# Fitting a minibinder to a Thermogladius exosome protein

How can a small protein cover exposed hydrocarbon while satisfying the charges beside it? This site on a Thermogladius exosome protein poses that problem, with leucines lying among aspartates, arginines and a lysine. Every effect below comes from scoring a predicted structure, and neither structures nor outcomes have been confirmed by experiment.

Target: MERGRKEEVKLGVKEVEVSTHCHATEDCSRVLVALHNVIPAELRDRVRVEEEDLEGFYGNRIKVMKIRVGEKGVLENILRNLGKTDRSLLNASLDLRFDGRTGRFFIRLDKQSLFQGKFVLNDADDVVKVVVHFKGLKNVNELRSLLDSIPGE

Starting binder: MSELEKIYEELKKESSKRFKSDEKPSKKFQELLQKFLKLPIEEKKSPEGEFIMRLFRLLFGGKEIKKYIV

Here is the predicted structure of the unmutated complex.
Amino acid sequence: MERGRKEEVKLGVKEVEVSTHCHATEDCSRVLVALHNVIPAELRDRVRVEEEDLEGFYGNRIKVMKIRVGEKGVLENILRNLGKTDRSLLNASLDLRFDGRTGRFFIRLDKQSLFQGKFVLNDADDVVKVVVHFKGLKNVNELRSLLDSIPGE
Amino acid sequence: MSELEKIYEELKKESSKRFKSDEKPSKKFQELLQKFLKLPIEEKKSPEGEFIMRLFRLLFGGKEIKKYIV
Repeated sequence: MERGRKEEVKLGVKEVEVSTHCHATEDCSRVLVALHNVIPAELRDRVRVEEEDLEGFYGNRIKVMKIRVGEKGVLENILRNLGKTDRSLLNASLDLRFDGRTGRFFIRLDKQSLFQGKFVLNDADDVVKVVVHFKGLKNVNELRSLLDSIPGE
Repeated sequence: MSELEKIYEELKKESSKRFKSDEKPSKKFQELLQKFLKLPIEEKKSPEGEFIMRLFRLLFGGKEIKKYIV
């Protein structure tokens, strides 16, 4: 085993951003539950929800809700809770979801499913967006290896 | 390059825009889906074809994809 290699690449999570919109027709307390459900229970009391009010063309209100966490536990929580089919599809489509120039990995989750505590991929418009920012991760093959190393339940 | 591979390459371009900018499904996604559906059944049933169909379902929000099938 080669240890202490002169050019060791440490794969780590710099930040995870979890965000969604609460539309004027929605109950924002329920949307907030969906947002928090992405976060592992042990971290929920240690995160802060950032809110920004936006106004649409006709004066309709949109509230943007974000959580930023410097912990890989959020990514691990997502991967443990995705069904086998969705996890397989995510792994097979990494080249669509990873920006190697910035080290950012994009996951989109079904908002209504998240309110119910279920993790379901959904690449449509009204979703919970997860952006994982990695340190030193340069390409899809490194990402695939990292994801394969994260245990499922 | 096979027609299936051409569809996938275009799908990658359009999907990357969605993931980075939250753009709604473009007319291009609908056009690519129609091209895919017209392929011979053996291509659509191939492992690659089934994978691409699953990507289309995600992009159109699962059950909503029927709204875009001609």

The binder has 70 residues and carries all the mutations; every higher residue number belongs to the target. It meets the site through helix 1, the following loop and helix 4. Each round is compared with the incumbent, the best design so far.

## 1. What comes of Lys44 to Arg with Arg54 to Gln?

Predicted affinity increases greatly, and both mutations are carried forward. Position 44, in helix 3, has no steady target contact either way. In helix 4, Gln54 still rests against the target's Leu89 but loses arginine's hydrogen bond to the Thr85 backbone. A neutral side chain may suit this greasy neighbour, though neither mutation is isolated.

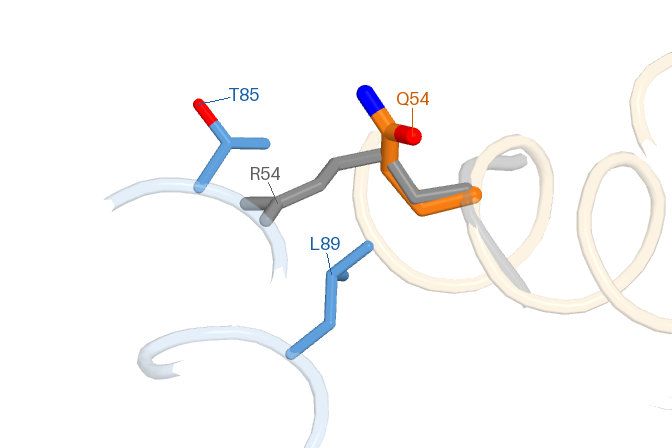
Arg54 to Gln near Thr85 and Leu89, with the old side chain gray, the new one orange and target residues blue. The close-ups each come from a single predicted structure, whose polar contacts are dashed; the text goes by what most predictions agree on, which may be fewer bonds.

## 2. What about Arg18 to His with Ser21 to Asn?

Predicted affinity decreases sharply. In helix 1, His18 keeps a hydrogen bond to the target's Asp123 backbone, but lacks arginine's bond to Ala124 and salt bridge with Asp125. In the loop, Asn21 loses serine's backbone bond to Arg108. Either loss could contribute.

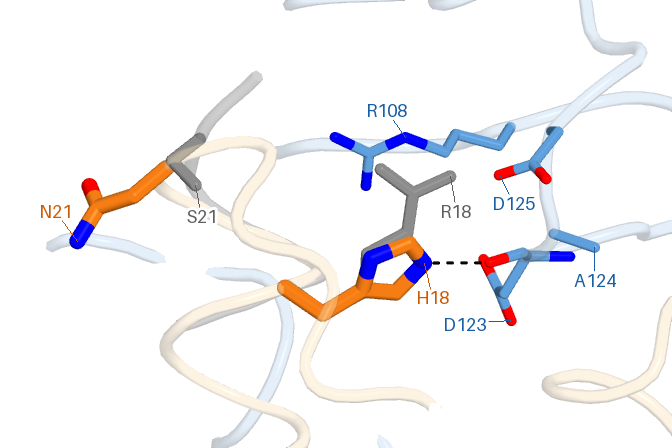
Arg18 to His and Ser21 to Asn near Arg108, Asp123, Ala124 and Asp125.

## 3. How do Phe19 to Tyr and Asp22 to Gln fare?

There is a large decrease in predicted affinity, and no reliable binding arrangement emerges. Phe19 had nestled against the target's Leu96, Arg97 and Asp123, while Asp22 paired with Lys129. An added hydroxyl may fit poorly, and glutamine cannot form that salt bridge, but both explanations are tentative.

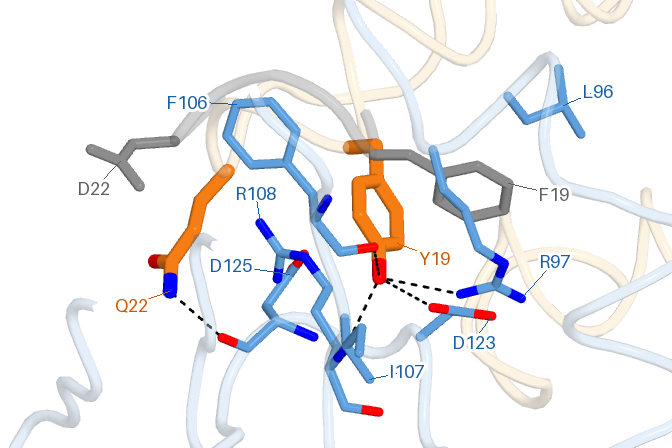
Phe19 to Tyr and Asp22 to Gln near Leu96, Arg97, Arg108 and Asp123.

## 4. What does Arg18 to Tyr do?

Predicted affinity holds about level, so the incumbent stays. Arginine's bonds to the target's Asp123–Asp125 loop disappear, and tyrosine only grazes Arg108. Removing a positive charge near Arg108 may compensate, as may new salt bridges from the binder's Lys12 to Asp95 and Asp22 to Arg108.

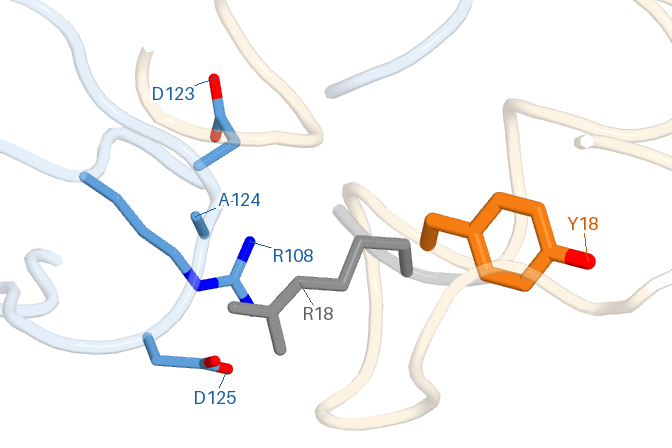
Arg18 to Tyr near Arg108, Asp123, Ala124 and Asp125.

## 5. What follows from Asp22 to Glu with Gln54 to Glu?

The pair decreases predicted affinity steeply. Glu22 retains the salt bridge with the target's Lys129, and Glu54 still lies against Leu89, so their contacts explain little. A charge beside leucine could be costly, or the longer Glu22 could disturb its loop.

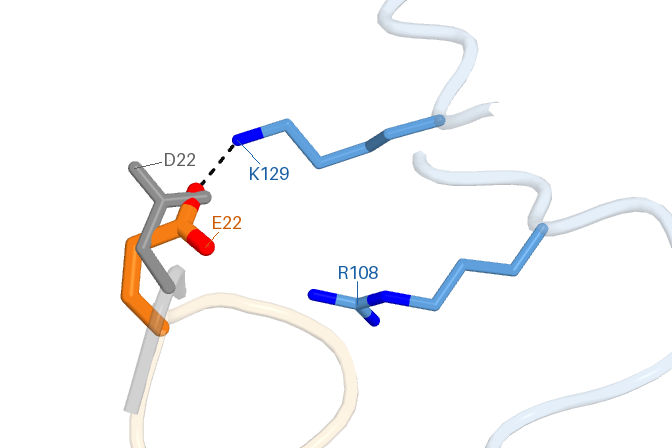
Asp22 to Glu near Arg108 and Lys129.

## 6. How does Phe19 to Leu fare?

Predicted affinity increases, and Leu19 joins the incumbent. Leucine keeps phenylalanine's contacts with the target's Arg97 and Asp123 but gives up Leu96. The binder's Arg18 now touches Ala124, while backbone bonds to Arg108 are lost. A smaller hydrophobic side chain may let helix 1 settle more comfortably.

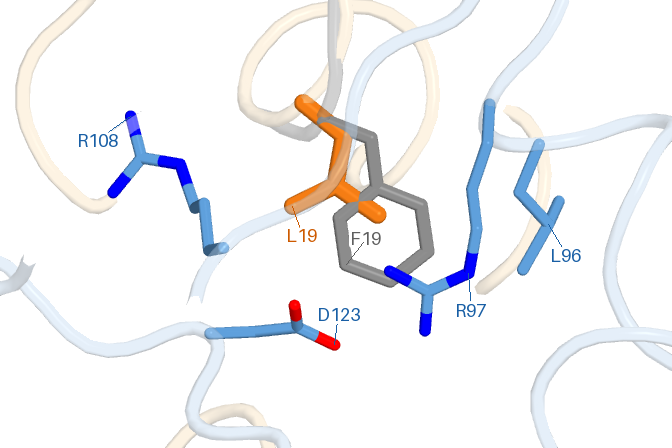
Phe19 to Leu near Leu96, Arg97, Arg108 and Asp123.

## 7. What comes of Gln54 to Tyr?

A large decrease in predicted affinity follows, with no dependable placement of the binder. Glutamine had rested against the target's Leu89. A rigid ring may be too bulky there, though the uncertain structure cannot show this.

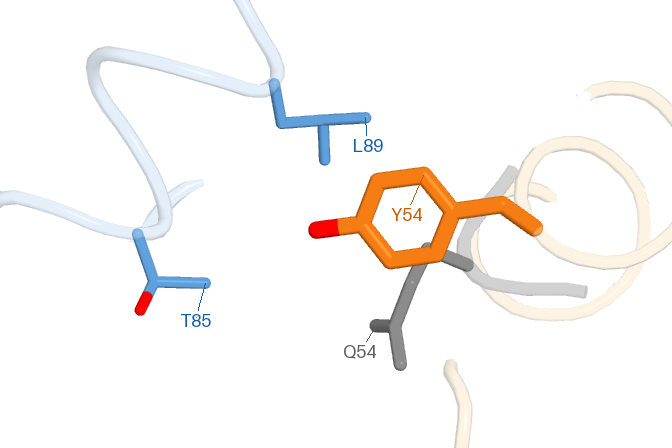
Gln54 to Tyr near Thr85 and Leu89.

## 8. What about Leu11 to Phe with Arg18 to Tyr?

Predicted affinity increases, and both mutations are kept. In helix 1, Phe11 brushes the target's Leu96, where leucine made no steady contact. Tyr18 gives up arginine's salt bridge but lies against Arg108 and Asp123, hydrogen bonding to Arg108 and the backbone of Asp123, Ala124 and Asp125. An uncharged polar ring plausibly suits these mixed charges. Since tyrosine made no difference in round 4, the gain may depend on Phe11, Leu19 or both.

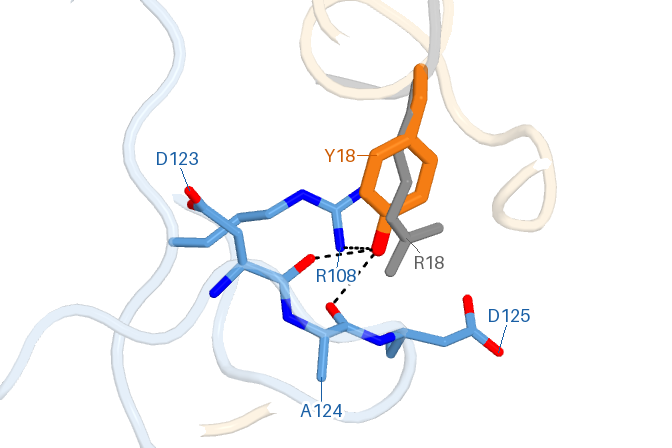
Arg18 to Tyr near Arg108, Asp123, Ala124 and Asp125.

## 9. How do Ser16 to Trp and Lys20 to Tyr fare?

Predicted affinity decreases greatly. Both sit in helix 1, and the binder shifts. Ser16 had skimmed the target's Asp95 and Leu96, whereas Trp16 meets Ala124. Tyr20 bonds to Asp123 but loses lysine's hydrogen bonds to the Asp95 and Phe98 backbone. Added bulk or the lost anchoring could be responsible.

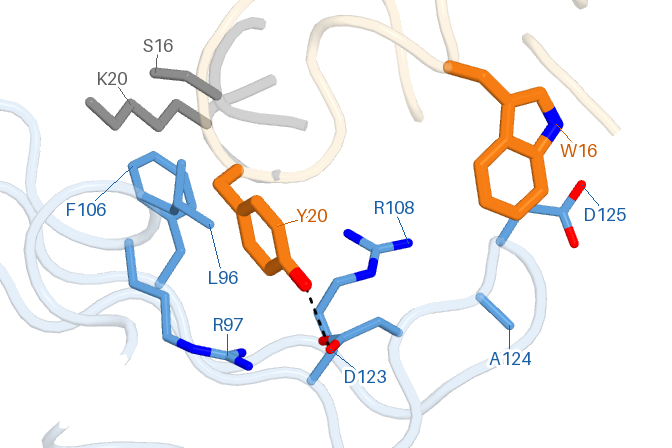
Ser16 to Trp and Lys20 to Tyr near Leu96, Arg97, Asp123 and Ala124.

## 10. What does Lys20 to Asp do?

This mutation sharply decreases predicted affinity. The binder docks differently, with Asp20 touching the target's Phe106 and forming a salt bridge with Arg108. Lysine had stretched along Leu96 through Asp99 and Phe106, donating hydrogen bonds to backbone oxygens. Its flexible chain and amine tip seem important, and neither aspartate nor tyrosine offers that combination.

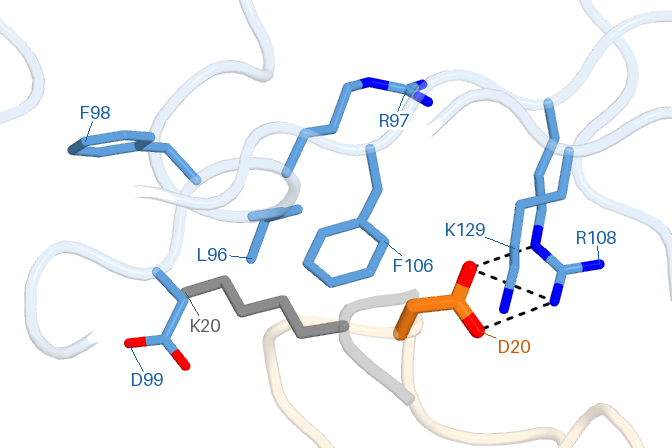
Lys20 to Asp near Leu96, Phe98, Asp99, Phe106 and Arg108.

## 11. What follows from Phe56 to Leu with Leu59 to Ile?

Predicted affinity decreases. In helix 4, position 56 has no steady target contact and position 59 only grazes Asp123 and Ala124, before and after. Yet the binder's Tyr18 loses its side-chain hold on Arg108 and its bond to Asp125, suggesting an indirect effect through the binder's own packing.

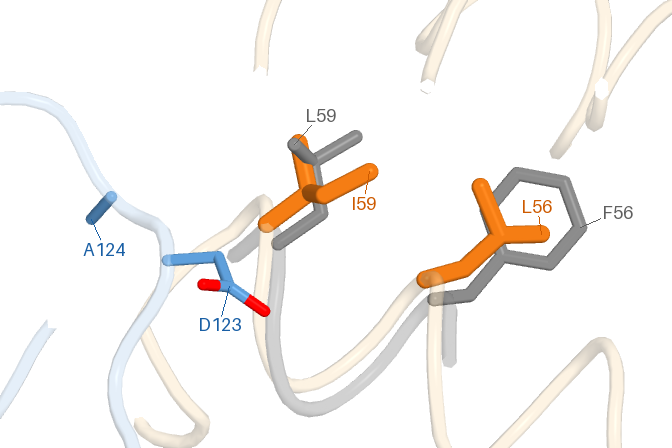
Phe56 to Leu and Leu59 to Ile, with the target's Asp123 and Ala124.

## 12. What about Tyr18 to Phe with Lys24 to Glu?

The result is a decrease in predicted affinity. Phe18 still lies against the target's Arg108, but loses tyrosine's hydrogen bonds to the Asp123–Asp125 backbone. In the binder's loop, Glu24 replaces a salt bridge to Asp125 with a like charge. Both changes look unfavorable, and their shares cannot be separated.

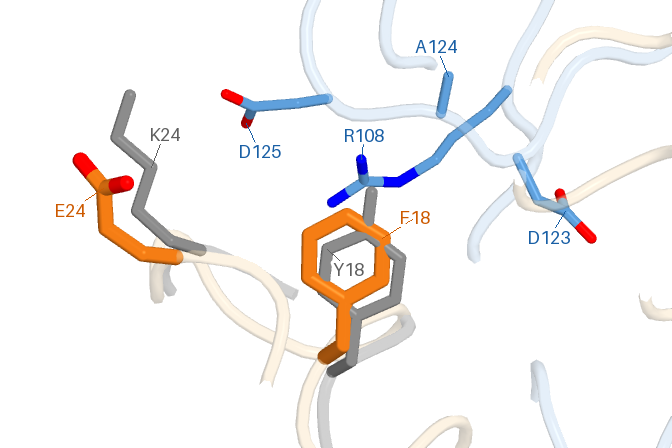
Tyr18 to Phe and Lys24 to Glu near Arg108, Asp123, Ala124 and Asp125.

## 13. How do Leu55 to Met and Leu59 to Ile fare?

Predicted affinity is essentially unchanged. In helix 4, Met55 settles against the target's Ser93, which leucine only brushed, and Ile59 remains peripheral. The binder's Ser15 loses contact with Leu96, perhaps offsetting any gain.

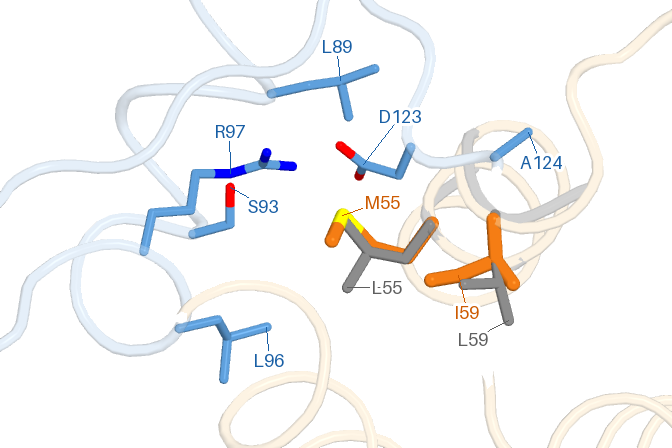
Leu55 to Met and Leu59 to Ile near Ser93, Leu96, Asp123 and Ala124.

## 14. What does Leu59 to Ile do alone?

It leaves predicted affinity about where it was. Like leucine, isoleucine only skims the target's Asp123 and Ala124. This points to Phe56 to Leu, alone or in combination, as the likely liability in round 11.

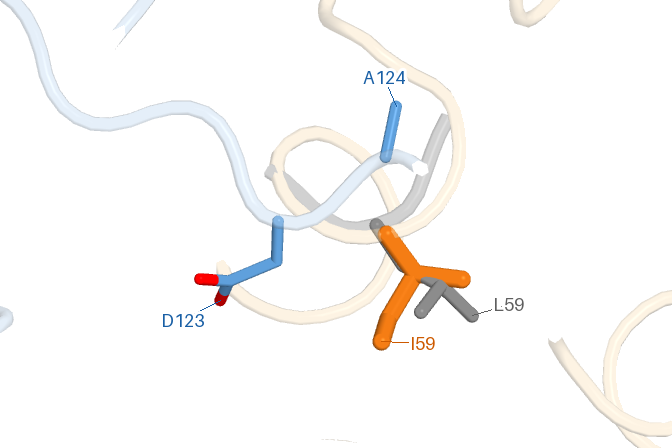
Leu59 to Ile near Asp123 and Ala124.

## 15. What comes of Leu55 to Met with Tyr68 to Ile?

Predicted affinity hardly moves. Met55 again meets the target's Ser93 while the binder's Ser15 leaves Leu96. Position 68, in the binder's tail, makes no steady target contact with either side chain.

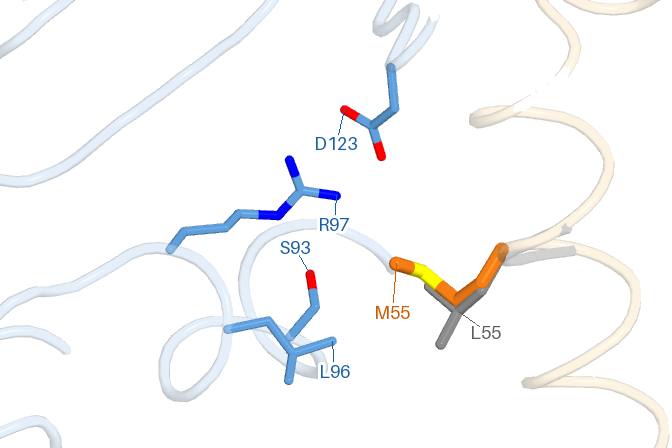
Leu55 to Met near Ser93 and Leu96.

## 16. What about Leu55 to Met with Lys63 to Glu?

No clear change in predicted affinity appears. Met55 now reaches the target's Leu89 as well as Ser93, while loop position 63 stays out of steady contact with either charge. Extra contact evidently need not improve the prediction.

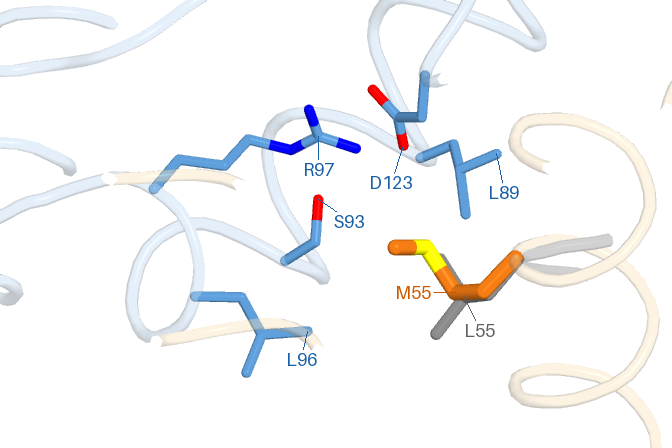
Leu55 to Met near Leu89, Ser93 and Leu96.

## Which design leads, and what does this target want?

The best design comes from round 8, carrying Leu11 to Phe, Arg18 to Tyr, Phe19 to Leu, Lys44 to Arg and Arg54 to Gln. Its interface is confidently modelled, and its predicted affinity is far above the starting binder's.

Final binder: MSELEKIYEEFKKESSKYLKSDEKPSKKFQELLQKFLKLPIEERKSPEGEFIMQLFRLLFGGKEIKKYIV

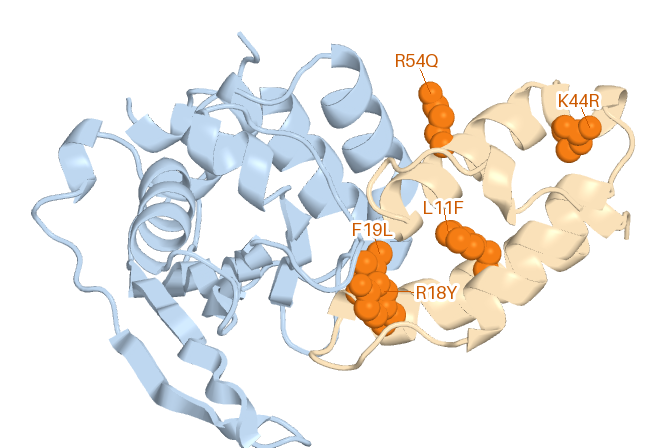
The whole final complex, with the target pale blue, the binder pale orange and side chains that differ from the start as orange spheres.

In helix 1, the predictions favor a long, positive Lys20 reaching the target's Asp95 and Phe98 backbone, and a compact, hydrophobic Leu19 against Arg97 and Asp123. Alongside Phe11 and Leu19, they favor a polar ring, Tyr18, linking Arg108 to the Asp123–Asp125 loop. The binder's loop supplies complementary charges: Asp22 for Lys129 and Lys24 for Asp125.

In helix 4, neutral Gln54 covers the target's Leu89 together with the hydrophobic Phe51 and Leu58, neither of which was varied. Positions 55 and 59 tolerate the conservative swaps tried.

The predictions disfavor tyrosine at 54 and aspartate at 20. On evidence from paired mutations only, they also caution against large rings at 16 and 20, tyrosine at 19, acids at 24 and 54, and shrinking Phe56.